Biochemist: The target is the ribonuclease P protein component from Enterococcaceae: MKKAYRIKKEKEFQQIIENKQSFANRNFIVYVYESPENTHFRVGLSVGKKVGNAVTRNYVKRLIRTSLYDMKGMIQPNYNIVLIARPQVINLSLEEVKKNIVHVFKLANLMK

The starting minibinder is: QIEVDIDNGRYAGFIVLVDDETYKVKAHYPLRSIKNAEEVKKKAEEFAKKYGVSPDEVEIFLIKLD

Modelled complex:
Amino acid sequence: MKKAYRIKKEKEFQQIIENKQSFANRNFIVYVYESPENTHFRVGLSVGKKVGNAVTRNYVKRLIRTSLYDMKGMIQPNYNIVLIARPQVINLSLEEVKKNIVHVFKLANLMK
Amino acid sequence: QIEVDIDNGRYAGFIVLVDDETYKVKAHYPLRSIKNAEEVKKKAEEFAKKYGVSPDEVEIFLIKLD
């Protein structure tokens, strides 16, 4: 994912989390915040400590970024998002990661 | 139980309790101005106690900021 898509400021992260609009499945939690001025969505990623060591967590983040890049044209542009990988995500292939992101994004009305 | 590593980076975070039958977030506590792992562990224990659950039932998430 390009750096322009990333949530960079603590205040932006806190704004999204404190909006308390959250949706979850077994593998992911997503928080959403409507941002009407956006030309594309913005996202902050978090991978929990229980997923594994730093190497494993970075691998999981890469799978998520690959999945988001592949689906970026299908995601509503007017949202700032925090996407959180739950510990069970370690058991998923890339295809399963993508499917589970799509699923939780549908619950959150983030898919076009 | 709860193990958290904080390096010299800037972090934001939160502690959540998820209902694994419905997959709804039952409770949520944002973490601001994170200084060290000990502070995060203490807040997670306080949060678990407040909601009457074991510390093992809460999930801690940190996001490194640029």

Structural biologist: Every structure and change in binding described here is predicted, not measured.

Biochemist: Does V18A, in the binder's first strand, leave binding intact?

Structural biologist: Yes, predicted binding is essentially untouched. The model cannot place the binder reliably with either valine or the smaller alanine, so we keep the starting design.

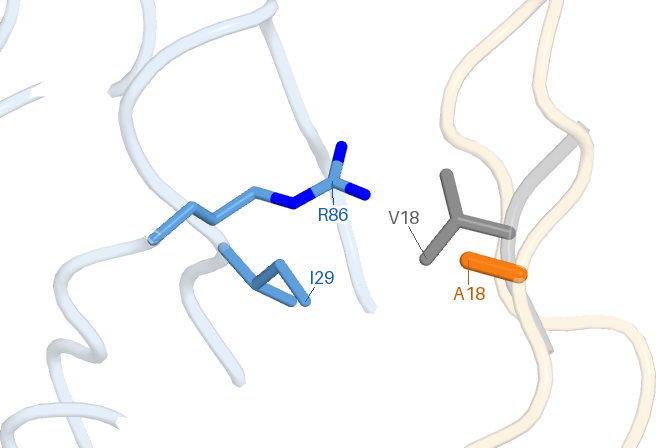
V18A near target I29 and R86, with the old side chain gray, the new one orange and target residues blue. These views use one predicted model apiece and draw its polar contacts as dashes; a bond that most other predictions lack is treated as absent in the text.

Biochemist: Would V18P be expected to raise or lower binding?

Structural biologist: Neither, most likely. Proline generally suits strands poorly, but there is no settled interface here to disturb. Valine stays.

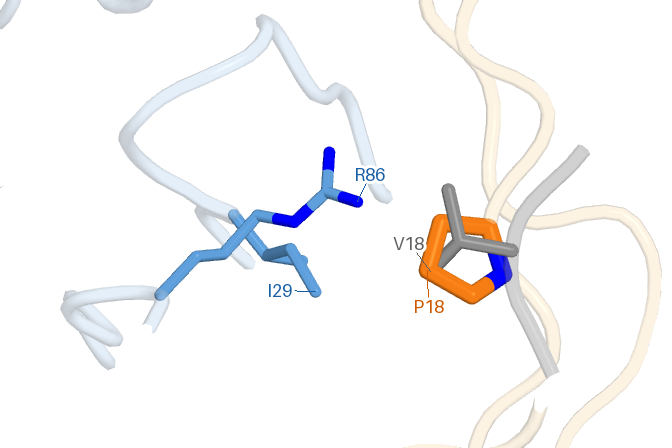
V18P near target I29 and R86.

Biochemist: Briefly, the loop replacement R32S and binding?

Structural biologist: No predicted effect. Trading a long, positive side chain for a small, polar one leaves the binder's placement uncertain, so arginine stays.

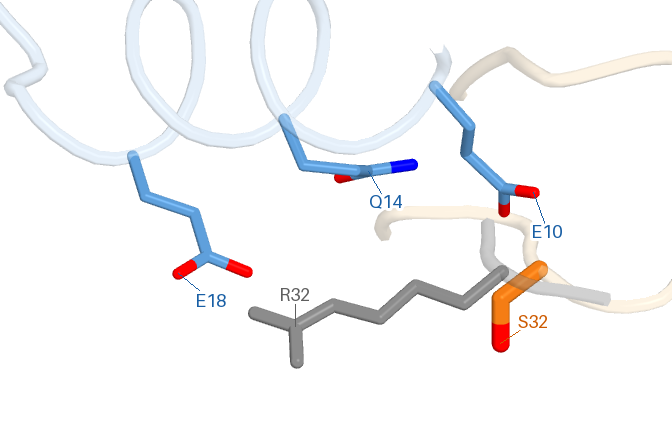
R32S near target E10, Q14 and E18.

Biochemist: Does G13M, in the first strand, reduce affinity?

Structural biologist: No, predicted affinity increases, and this becomes the best design so far. The binder now takes a definite position, although methionine makes no consistent contact with the target. Replacing flexible glycine may steady the binder's own strand.

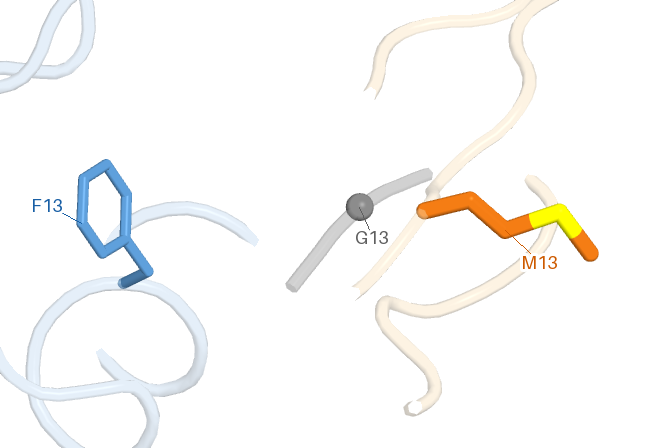
G13M near target F13.

Biochemist: Tell me whether H28Q, in the second strand, raises, lowers or preserves binding.

Structural biologist: It raises predicted binding, so we carry it forward. Histidine rests against target I17 and Y31. Glutamine hydrogen-bonds to Y31 and the backbone of I17, and packs against target K20. Its flexible amide probably reaches polar partners that the ring cannot.

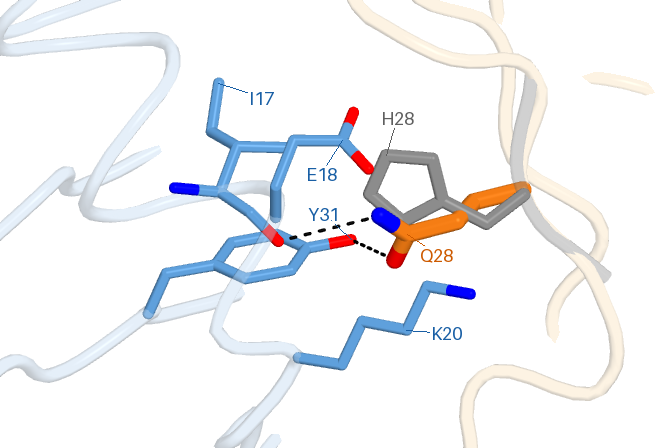
H28Q with target I17, E18, K20 and Y31.

Biochemist: Does Y23D, in a binder loop, leave binding intact?

Structural biologist: No, it severely impairs predicted binding and is dropped. Tyrosine lies against target A24, N25 and R26, whereas with aspartate the whole binder loses its defined position. A short carboxylate apparently cannot replace the broad ring, even with an arginine nearby.

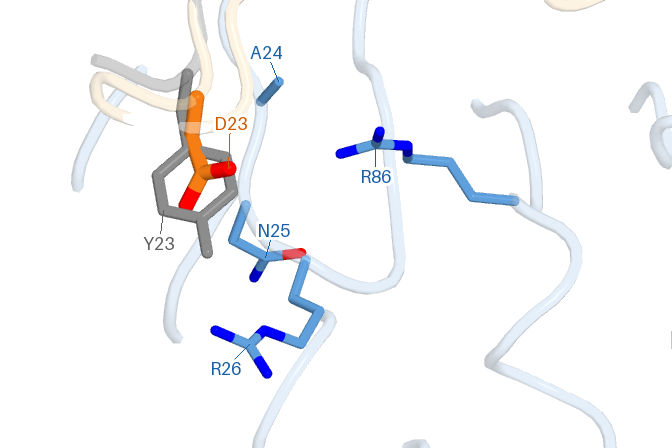
Y23D with target A24, N25, R26 and R86.

Biochemist: Relative to the best design so far, would R32F raise or lower binding?

Structural biologist: Lower it, the prediction says, so arginine stays. Both side chains only graze target E10. Losing a positive charge near that glutamate might matter, but the contacts show no clear cause.

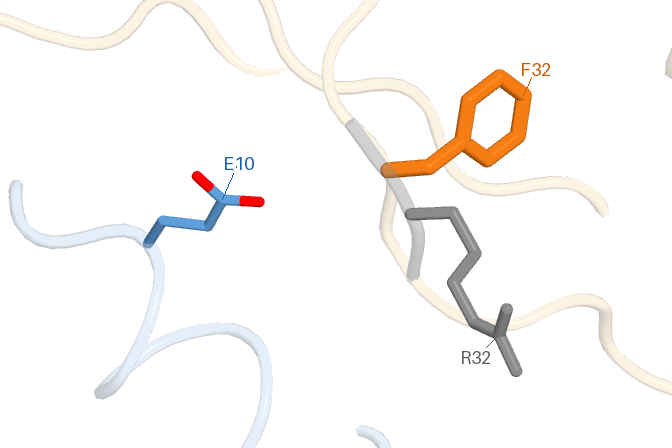
R32F near target E10.

Biochemist: And the loop replacement V25I?

Structural biologist: No effect is predicted, and we keep valine. Either residue just brushes target S22, I29 and Y31, so the extra carbon seems to add nothing useful.

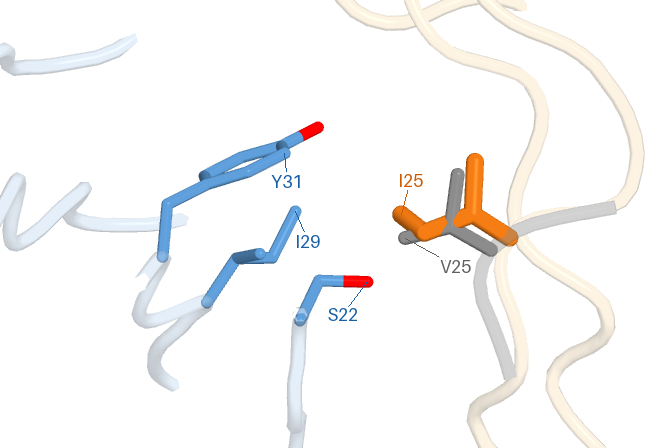
V25I near target S22, I29 and Y31.

Biochemist: Does Y23I reduce affinity?

Structural biologist: Yes, predicted affinity falls sharply, and tyrosine stays. The packing on target A24, N25 and R26 gives way to an uncertain placement, as with aspartate. Hydrophobicity alone seems insufficient, and the site probably needs tyrosine's size or flat shape.

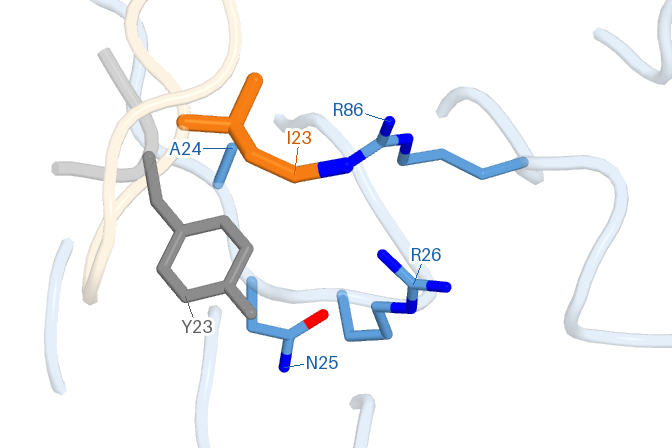
Y23I with target A24, N25, R26 and R86.

Biochemist: Do V16L, in the first strand, and R32F together raise, lower or preserve binding?

Structural biologist: They raise predicted binding, and both are carried forward. Leucine, like valine, only skims target I29 and Y31, and position 32 remains marginal to target E10. The changes lie elsewhere. Binder F14 shifts from target Y31 to S46, binder V25 packs on target I29, and binder F61 on target R86. Binder D20 loses its salt bridge to R86, and binder D56 its backbone hydrogen bond to target K50.

Since R32F alone is unfavorable, leucine probably makes the difference, perhaps by reseating its neighbors, though it is never tested alone.

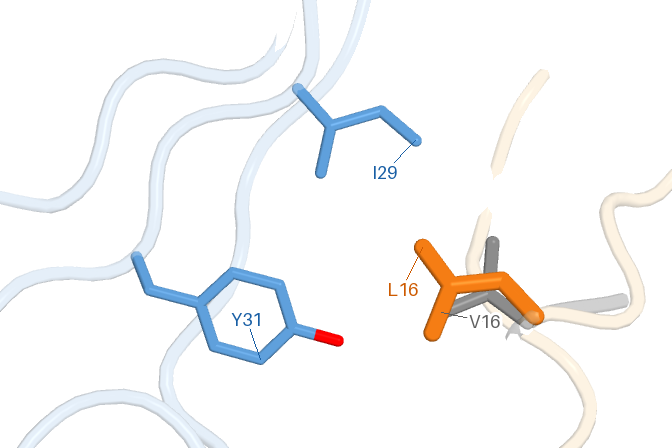
V16L near target I29 and Y31.

Biochemist: Does going back with M13G leave binding intact?

Structural biologist: No, predicted binding is badly impaired, so methionine stays. Neither residue holds a contact with the target. Yet binder L31 leaves target F13 and Q14, binder F32 moves onto target E10 and Q14, and binder F14 trades target S46 for V82. That suggests methionine organizes the binding face indirectly.

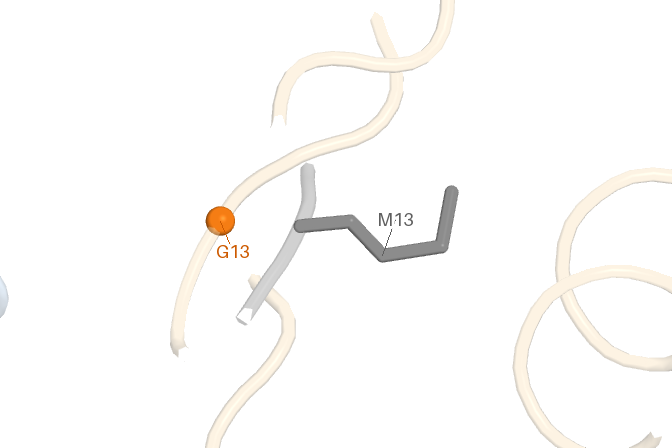
M13G, with no target residue close enough to draw.

Biochemist: Would F61Y and K64H, both in the third strand, be expected to raise or lower binding?

Structural biologist: Lower it greatly, most likely, so neither is kept. Phenylalanine packs on target G48, I84 and R86, while tyrosine keeps the first two but exchanges R86 for V47. Position 64 hardly reaches target K61 either way. Binder L62 loses its backbone hydrogen bond with V47, and binder L31 leaves target F13 and Q14. New contacts, including a salt bridge from binder D7 to target R57, do not compensate. The added hydroxyl may disturb the strand pairing, but the two replacements cannot be separated.

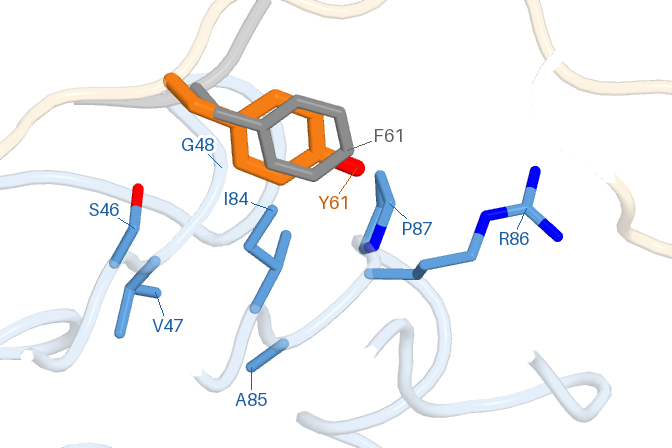
F61Y with target S46, V47, G48, I84, A85, R86 and P87.

Biochemist: Briefly, A12V in the first strand?

Structural biologist: It impairs predicted binding, and alanine stays. Valine packs on target E10, which alanine scarcely reaches, and binder L31 and D56 gain contacts. However, binder F61 leaves target R86, and binder L62 loses its backbone bond with target V47. The extra bulk may nudge the third strand out of place.

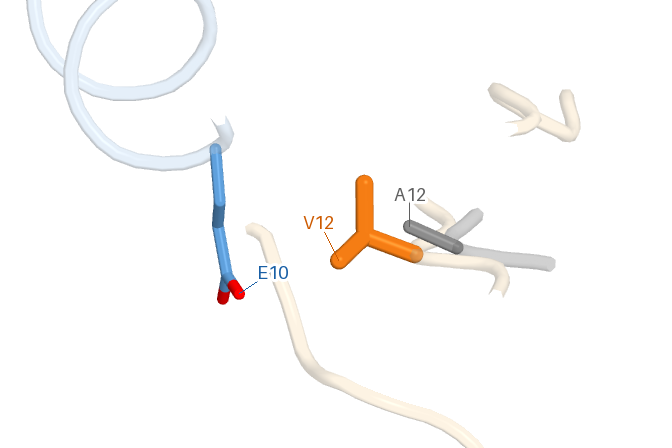
A12V with target E10.

Biochemist: Does V18I reduce affinity?

Structural biologist: No, predicted affinity rises, making this the best design so far. Valine packs on target R86, and isoleucine keeps that contact while also reaching target I29. Binder D5 gains a salt bridge to target R57 too. The longer branched side chain probably fills a hydrophobic gap while still suiting a strand. Alanine and proline, tested without a settled interface, say little about this site.

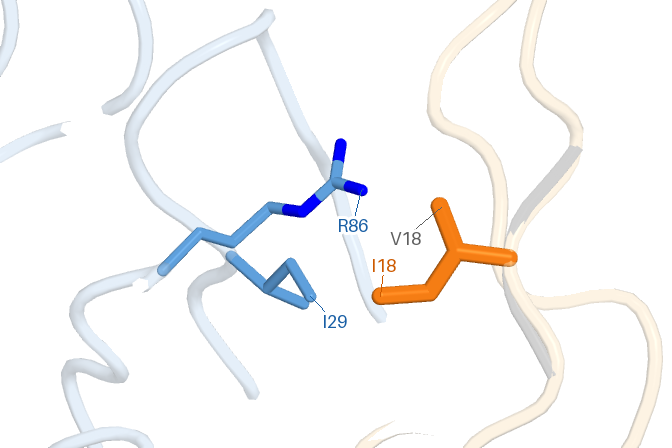
V18I with target I29 and R86.

Biochemist: Does M13G combined with the loop replacement E57K raise, lower or preserve binding?

Structural biologist: It lowers predicted binding substantially, and both are dropped. Position 57 has no lasting target contact with either charge, and glycine comes only faintly near target F13 and I17. Again binder L31 releases target F13 and Q14, binder F32 moves in, and binder F14 leaves target S46. This resembles M13G alone, so glycine could account for the loss, leaving the role of E57K unclear.

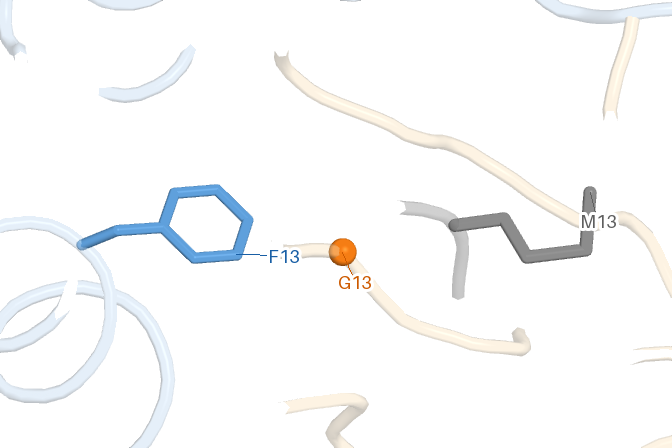
M13G near target F13.

Biochemist: Do Q1L, at the N-terminus, and E59K, in the third strand, leave binding intact?

Structural biologist: No, predicted binding suffers heavily, and neither is kept. Beforehand, binder Q1 only grazes target K49, while binder E59 forms a salt bridge with target R86. Afterwards the binder has no reliable placement. Putting a positive charge opposite that arginine is the likelier cause, though neither replacement is tested alone.

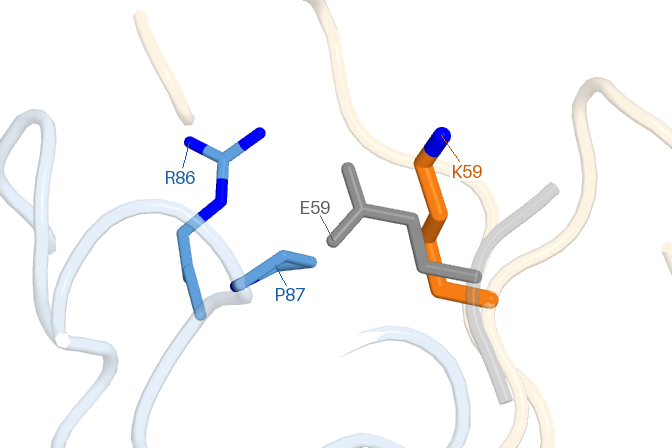
E59K with target R86 and P87.

Biochemist: On the best design so far, would V25I be expected to raise or lower binding?

Structural biologist: Lower it considerably, most likely, so valine stays. Valine now packs on target I29. Isoleucine packs on target Y31 instead, and binder D5 picks up target N53. The same replacement is neutral on the earlier design, so perhaps L16 and I18, also near I29, leave less room.

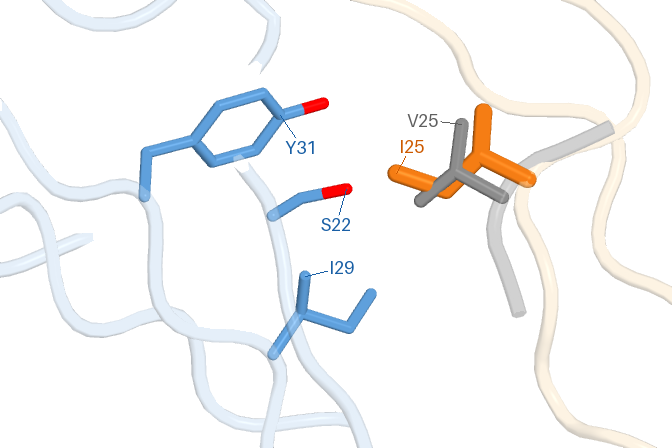
V25I with target S22, I29 and Y31.

Biochemist: Which design is best overall?

Structural biologist: The one carrying G13M, V16L, V18I, H28Q and R32F, which has a confidently modelled interface and far better predicted binding than the start: QIEVDIDNGRYAMFILLIDDETYKVKAQYPLFSIKNAEEVKKKAEEFAKKYGVSPDEVEIFLIKLD

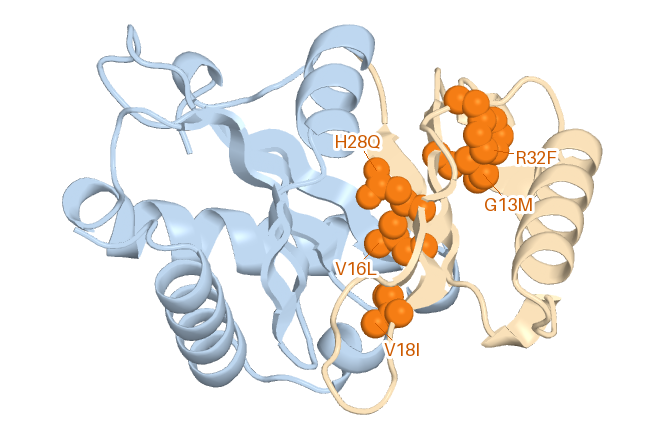
The final complex, with the target pale blue, the binder pale orange and side chains that differ from the start as orange spheres.

Biochemist: What does this target want from a binder?

Structural biologist: The predictions favor a strand that pairs with the target's backbone, through binder I60 and L62 at target K49 and V47. Around it they favor hydrophobic packing: binder F61 on target G48, I84 and R86, binder F14 on target I17, S46 and I84, and binder L31 on target F13 and Q14. Near target I29, size matters, with isoleucine preferred at binder position 18, valine at 25 and probably leucine at 16.

They also favor tyrosine at 23 against target N25 and R26, glutamine at 28 to hydrogen-bond with target I17 and Y31, and acidic residues at 5 and 59 facing target R57 and R86. Methionine at 13 appears to support all this indirectly.

They argue against glycine at 13, aspartate or isoleucine at 23, and extra bulk at 12 or, once its neighbors are larger, at 25. Lysine at 59 and tyrosine at 61 are suspect too, though each is seen only alongside another replacement.